A tryptophan lies in the middle of this helical site on a HEAT repeat-containing protein from Actinomycetes, with leucines, a second tryptophan and several charged residues around it. The binder is a 64-residue miniprotein with three helices. Every structure and outcome here is a computed prediction, and none comes from an experiment.

Target: MTAAKRFERAMRLMRRHDPQSQEDGFRLLLPHAADHVGELLQAFADEHDHGLRCWLLELIGAARSPAALPLLVEQLHGDDTSLREWAARGLRLLDTKPAREHLWRARADGLIG

Starting binder: MSEEREEEMRKELIALAERRNELSFAERLKELRRIAEKFGIPSAEAIEAYLEIRDELEEEEAAQ

Here is the predicted structure of the unmutated complex.
Amino acid sequence: MTAAKRFERAMRLMRRHDPQSQEDGFRLLLPHAADHVGELLQAFADEHDHGLRCWLLELIGAARSPAALPLLVEQLHGDDTSLREWAARGLRLLDTKPAREHLWRARADGLIG
Amino acid sequence: MSEEREEEMRKELIALAERRNELSFAERLKELRRIAEKFGIPSAEAIEAYLEIRDELEEEEAAQ
């Protein structure tokens, strides 16, 4: 399966409504998250379903890509508590100096625990 | 992680997998995050373990 077909199929599965399909789509992408950073960032930006946004953010965090820093920081300061927590987890995994600085500040400001 | 603690984590993952159809997409991930944090492992590792257990349950259900 080509990389482009892998991403397309995974997104189609995660957009279904049954747990098995949703989780199978996630499993298809998880070991390849670093290969799909740009696509994951765009998919998150375009997605409106809260649950799928959370699972996409977990994949983005798993990719451990510095390219995700702006999006993770944006979610860290957003209004959604769940997305803030997932962004914080992604920043911890990234563990660059800017990521640690953003986490420290957010914790000091009471945005995260 | 000790064998005792690993068994406890597995029991929590089994419990989650058994009720997967009762939870939303977001709720299942929140539980997986909670479990990963409780046992001090990356969430991806907890999710992979959960998926293995889910597959086993699905096979048992299909064989009945």

In the starting model, binder helix 2 lies over that central tryptophan, W55, and extends to the target's W86 and R89. Helix 3 runs past target residues Q20, E23, D24, F26, R27 and L30. Each variant is made from the running best and compared with it.

## Variant 1: R20Q

R20Q, in binder helix 1, is a large predicted loss. The arginine only grazes target P19, yet with glutamine the model finds no reliable placement for the binder. So faint a contact does not explain the result, and the starting design remains the running best.

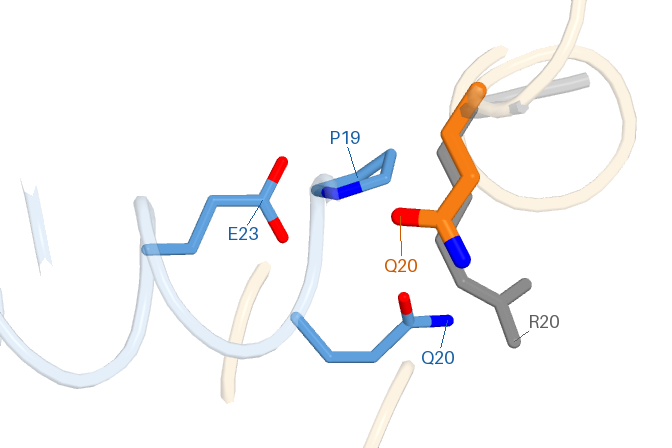
R20Q laid onto the earlier pose near target P19, Q20 and E23, with the old side chain gray, the new one orange and target residues blue. Here and below, any dashes link polar atoms that lie close in one sampled model; the text goes by what most predictions agree on, which may be fewer bonds.

## Variant 2: F25L and E37Q

With F25L and E37Q in helix 2, the binder is less likely to bind, by the model. Leucine keeps the phenylalanine's packing on target Q22 and W55 and its backbone hydrogen bond to W55, but trades L52 for G51. Neutral Q37 gives up the salt bridge to target R89, and binder E48 also loses touch with target L30. Either substitution could be responsible, and both are dropped.

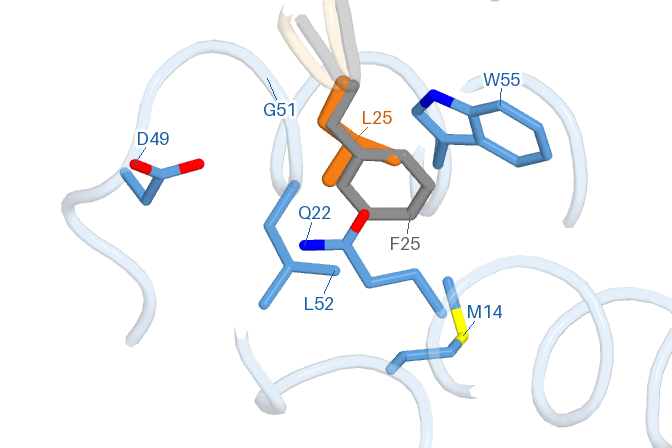
F25L among target M14, Q22, G51, L52 and W55.

## Variant 3: R54K

The calculation strongly disfavors R54K, in helix 3. The arginine forms salt bridges with target E23 and D24, packs against Q20 and E23, and hydrogen-bonds to the Q20 backbone, despite the like charge of target R27 nearby. Lysine keeps the charge but yields no dependable pose. This suggests that the site needs arginine's broad guanidinium group, which can serve several partners at once.

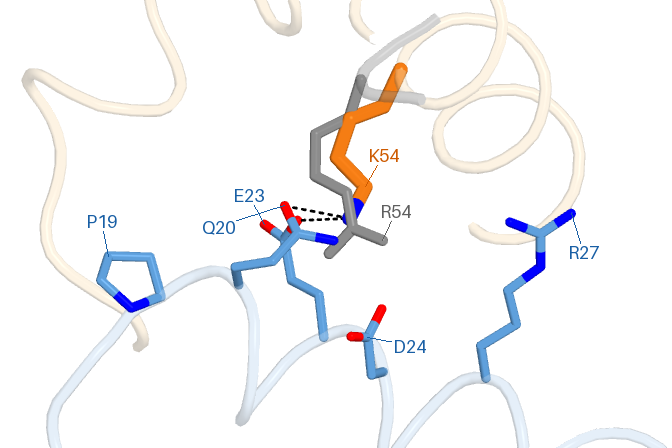
R54K beside target Q20, E23, D24 and R27.

## Variant 4: I47Y

I47Y is predicted to be very harmful. The isoleucine, in helix 3, rests against target F26 and E58, and with tyrosine the model cannot place the binder with confidence. A long, rigid ring probably does not fit a space suited to a compact hydrophobic side chain, so I47 stays.

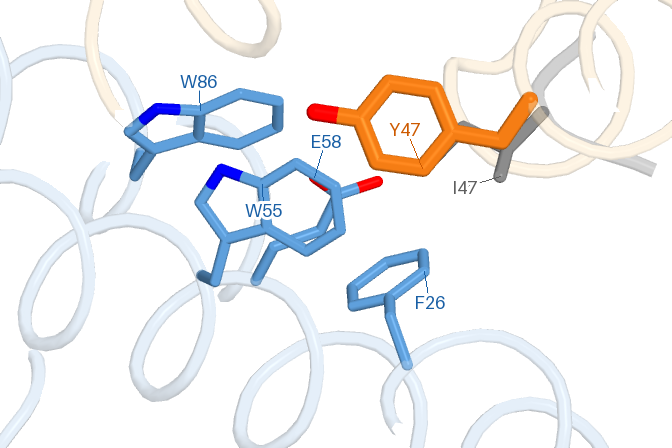
I47Y with target F26, W55, E58 and W86.

## Variant 5: R28Q and A44E

Combining R28Q in helix 2 with A44E in helix 3 brings a large predicted loss. Binder R28 packs on target P19, hydrogen-bonds to Q22 and pairs with E23, while A44 sits against target L30. The variant has no trustworthy pose. Removing a salt bridge and putting a charge beside a leucine are both plausible causes, and this pair cannot separate them.

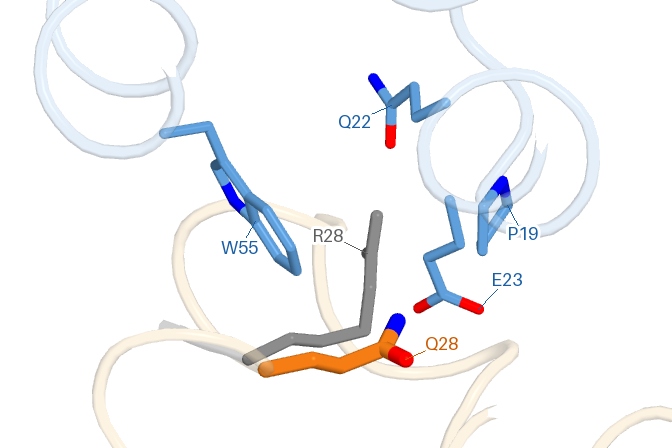
R28Q laid onto the earlier pose near target P19, Q22, E23 and W55.

## Variant 6: E37D

E37D makes the binder more likely to bind, by the model. Glutamate and aspartate both form the salt bridge from helix 2 to target R89, so the contacts alone do not account for the gain. The shorter side chain may hold its carboxylate in place with less flexibility to lose. This variant becomes the running best, and D37 is carried forward.

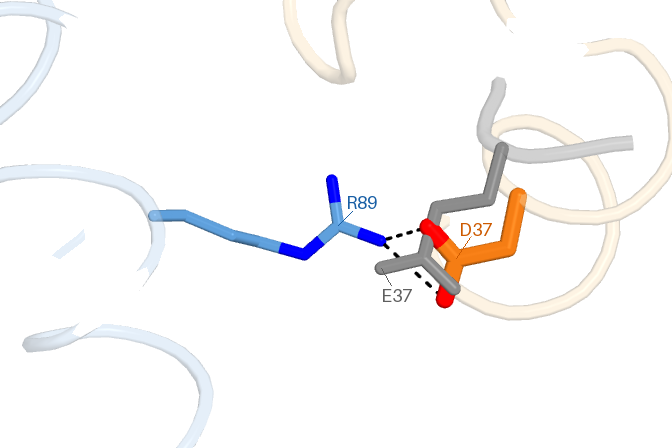
E37D next to target R89.

## Variant 7: F25H and R28N

F25H with R28N is heavily disfavored by the calculation. No credible pose replaces the one in which F25 packs on target Q22, L52 and W55 and R28 reaches P19, Q22 and E23. Histidine brings polarity to a largely hydrophobic patch, and asparagine is too short and lacks the charge to stand in for arginine. Either could explain the result, and neither is kept.

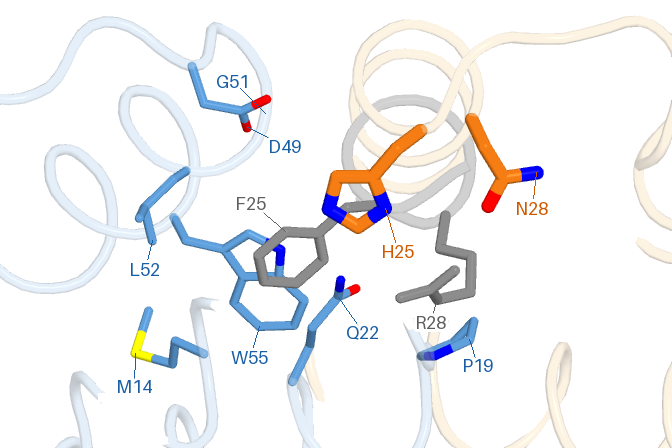
F25H and R28N near target P19, Q22, L52 and W55.

## Variant 8: A44I and Y50L

The helix 3 pair A44I and Y50L leaves the binder much less likely to bind, by the model. Isoleucine keeps the alanine's contact with target L30 and adds A62. Leucine, however, hardly reaches target E23, which the tyrosine both packs against and hydrogen-bonds to. Binder E58 also stops packing on target Q20. Losing the tyrosine hydroxyl is a reasonable suspect, though crowding at position 44 could contribute too.

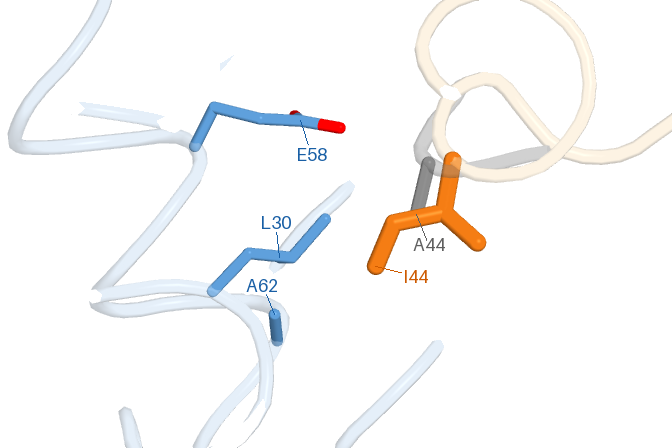
A44I with target L30, E58 and A62.

## Variant 9: R33V

A large predicted loss follows R33V, in helix 2. The arginine lies along target E85, W86 and R89, whereas valine touches W86 and R89 but not E85. Removing the like charge beside R89 is evidently not enough to compensate. The long side chain may cover this surface better, and valine's branched shape is also less suited to a helix. R33 stays.

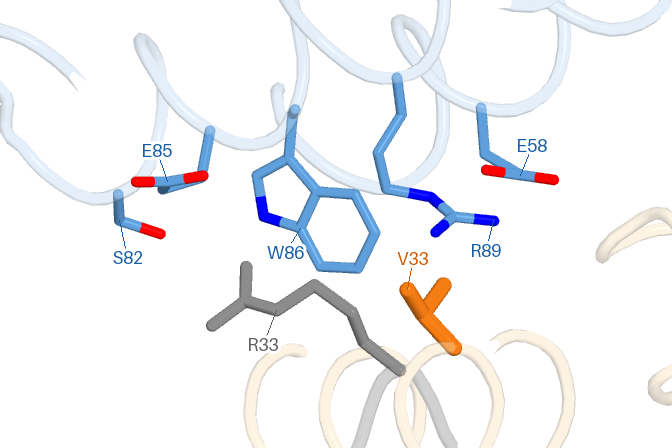
R33V near target E85, W86 and R89.

## Variant 10: F25M and A26L

Together, F25M and A26L are a predicted gain. Methionine preserves the phenylalanine's contacts with target Q22, L52 and W55, including the backbone hydrogen bond, and adds G51. Where alanine only brushes target H50, G51 and W55, leucine packs against H50, G51 and C54. Binder K30 also comes to rest on target W86. Fuller packing along helix 2 is the likely benefit, although neither substitution can be credited alone. Both join D37 in the new running best.

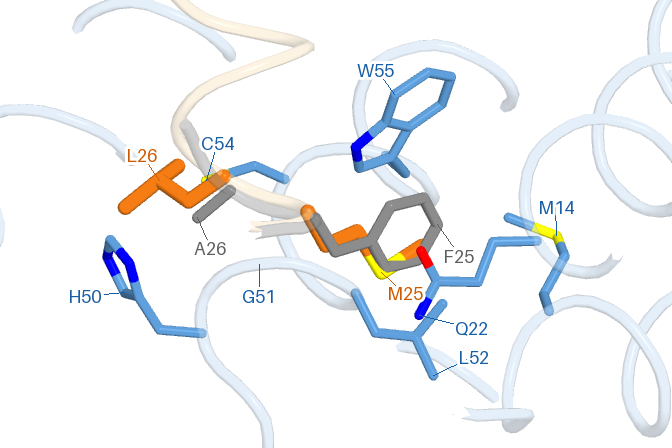
F25M and A26L against target Q22, H50, G51, L52, C54 and W55.

## Variant 11: L51F

L51F is predicted to be roughly neutral. In helix 3, phenylalanine keeps the leucine's packing on target E23 and R27 and adds F26, but the backbone hydrogen bond to R27 disappears. Elsewhere, binder R20 gains contact with target P19 and Q20, while binder L26 leaves H50 and G51 and binder E48 leaves L30. The gains and losses appear to cancel, and the running best keeps L51.

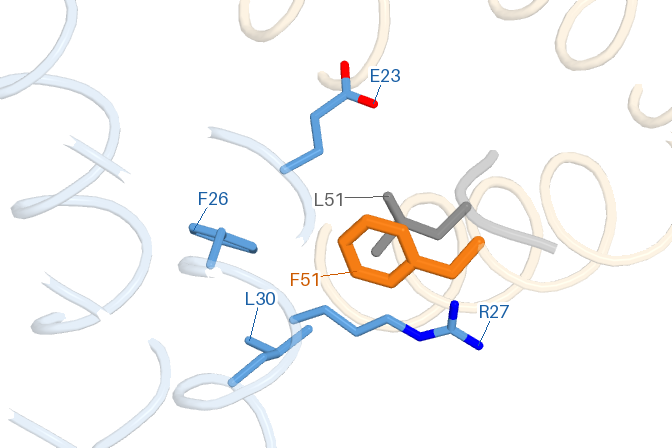
L51F beside target E23, F26, R27 and L30.

## Variant 12: E58N

The calculation sees little difference with E58N, near the end of binder helix 3. Asparagine retains the glutamate's hydrogen bond to target Q20 but no longer packs against it. A neutral polar group seems sufficient here. With no clear advantage, the substitution is not carried forward.

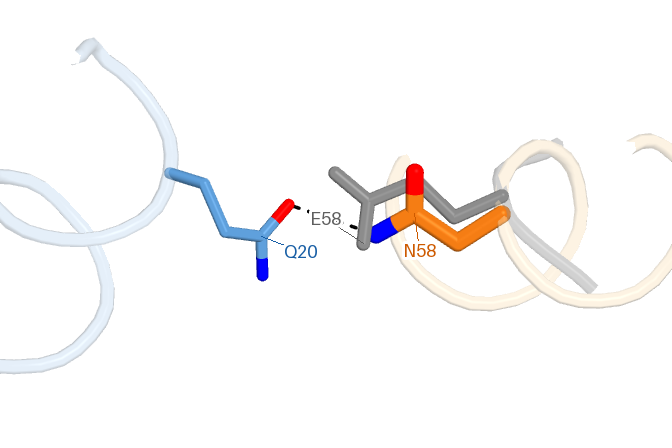
E58N next to target Q20.

## Variant 13: P42I and E48Q

P42I plus E48Q is predicted to do severe harm. Binder P42, in the loop before helix 3, has no lasting target contact, and E48 packs on target L30. The variant gives no reliable pose, which these contacts do little to explain. Proline may help shape the turn that positions helix 3, but its effect cannot be separated from the loss of charge at position 48.

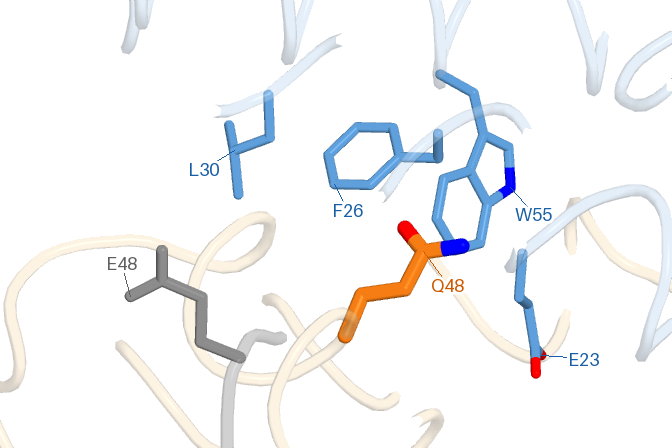
E48Q laid onto the earlier pose near target E23, F26, L30 and W55.

## Variant 14: R20A and L32A

R20A and L32A together are strongly disfavored by the calculation. Binder R20 only skims target P19, while L32 packs on W55, and with alanines the model settles on no convincing pose. Shortening L32 plausibly uncovers part of the tryptophan. Still, R20Q alone is also a large predicted loss, so L32A cannot take all the blame.

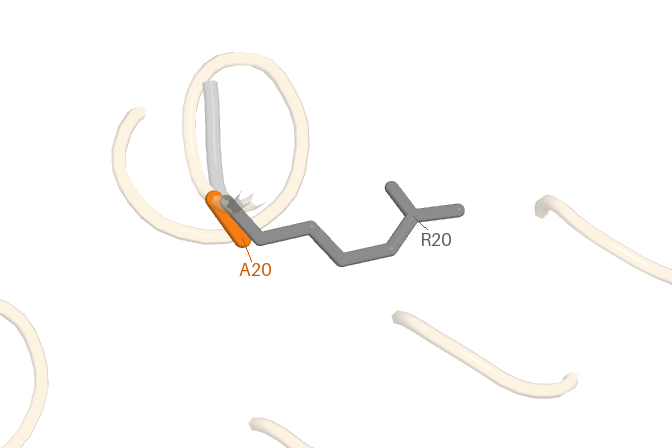
R20A laid onto the earlier pose, with no target residue close enough to be drawn.

## Variant 15: R54S

With R54S, the binder is far less likely to bind, by the model. Serine scarcely touches target E23, and the arginine's salt bridges to E23 and D24 and hydrogen bond to the Q20 backbone are gone. Binder E58 loses its hydrogen bond to Q20 as well. Together with R54K, this points to a need for both arginine's reach and its hydrogen-bonding geometry.

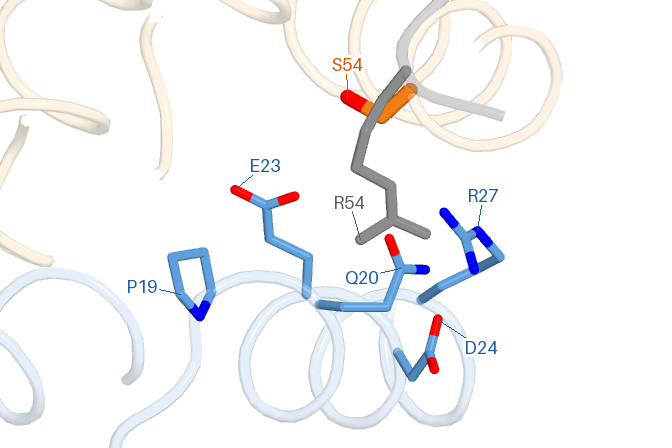
R54S near target Q20, E23, D24 and R27.

## Variant 16: M25L

M25L is a large predicted loss. Leucine touches the same target residues as methionine, Q22, G51, L52 and W55, and keeps the backbone hydrogen bond to W55, so the contacts do not explain the difference. An unbranched, flexible side chain may fit more closely than a forked one. The earlier variant containing F25L is also disfavored, which is consistent with leucine fitting poorly here. M25 stays.

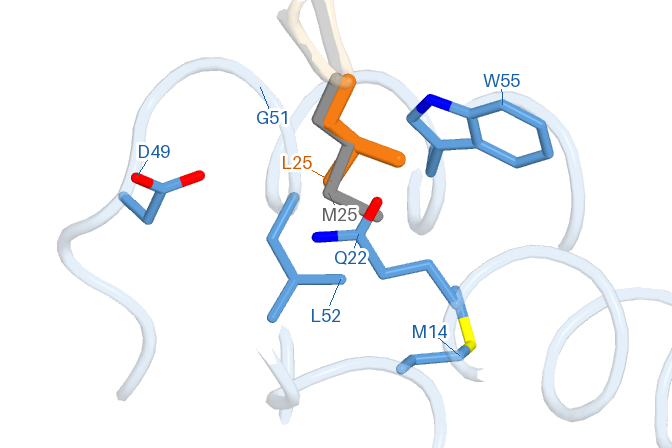
M25L among target Q22, G51, L52 and W55.

## What the predictions favor

The best design overall is variant 10, which carries F25M, A26L and E37D. It is predicted to be far more likely to bind than the start, and its modelled interface is confident.

Final binder: MSEEREEEMRKELIALAERRNELSMLERLKELRRIADKFGIPSAEAIEAYLEIRDELEEEEAAQ

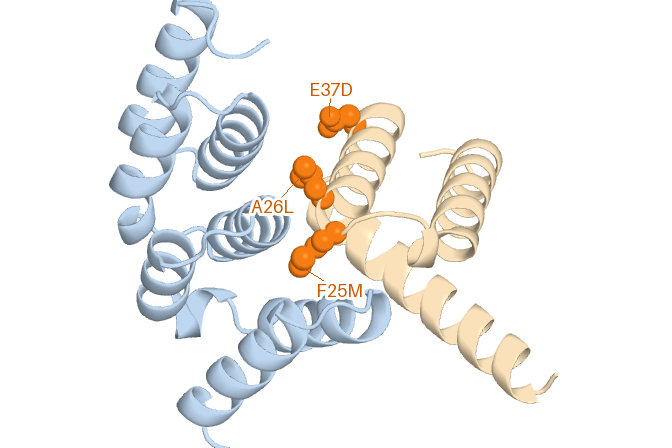
The final complex, with the target pale blue, the binder pale orange and the side chains that differ from the start as orange spheres.

The predictions favor hydrophobic cover from binder helix 2 over target W55 and its neighbors. Methionine at 25 and leucine at 26 work as a pair, alongside L29 and L32. Farther along, the model prefers arginine to valine at 33 and aspartate to glutamate at 37, opposite target R89.

The target's acidic patch at E23 and D24 favors arginine at binder position 54, the best-supported requirement. Binder R28 and Y50 also engage E23, though they are changed only in paired substitutions. Position 47 suits a compact hydrophobic side chain against target F26, while 51 tolerates phenylalanine and 58 tolerates asparagine.

The calculations argue against leucine at 25, tyrosine at 47, lysine or serine at 54, and glutamine at 20, however slight that position's contact looks. More tentatively, they favor keeping A44 small and leaving P42 and E48 in place.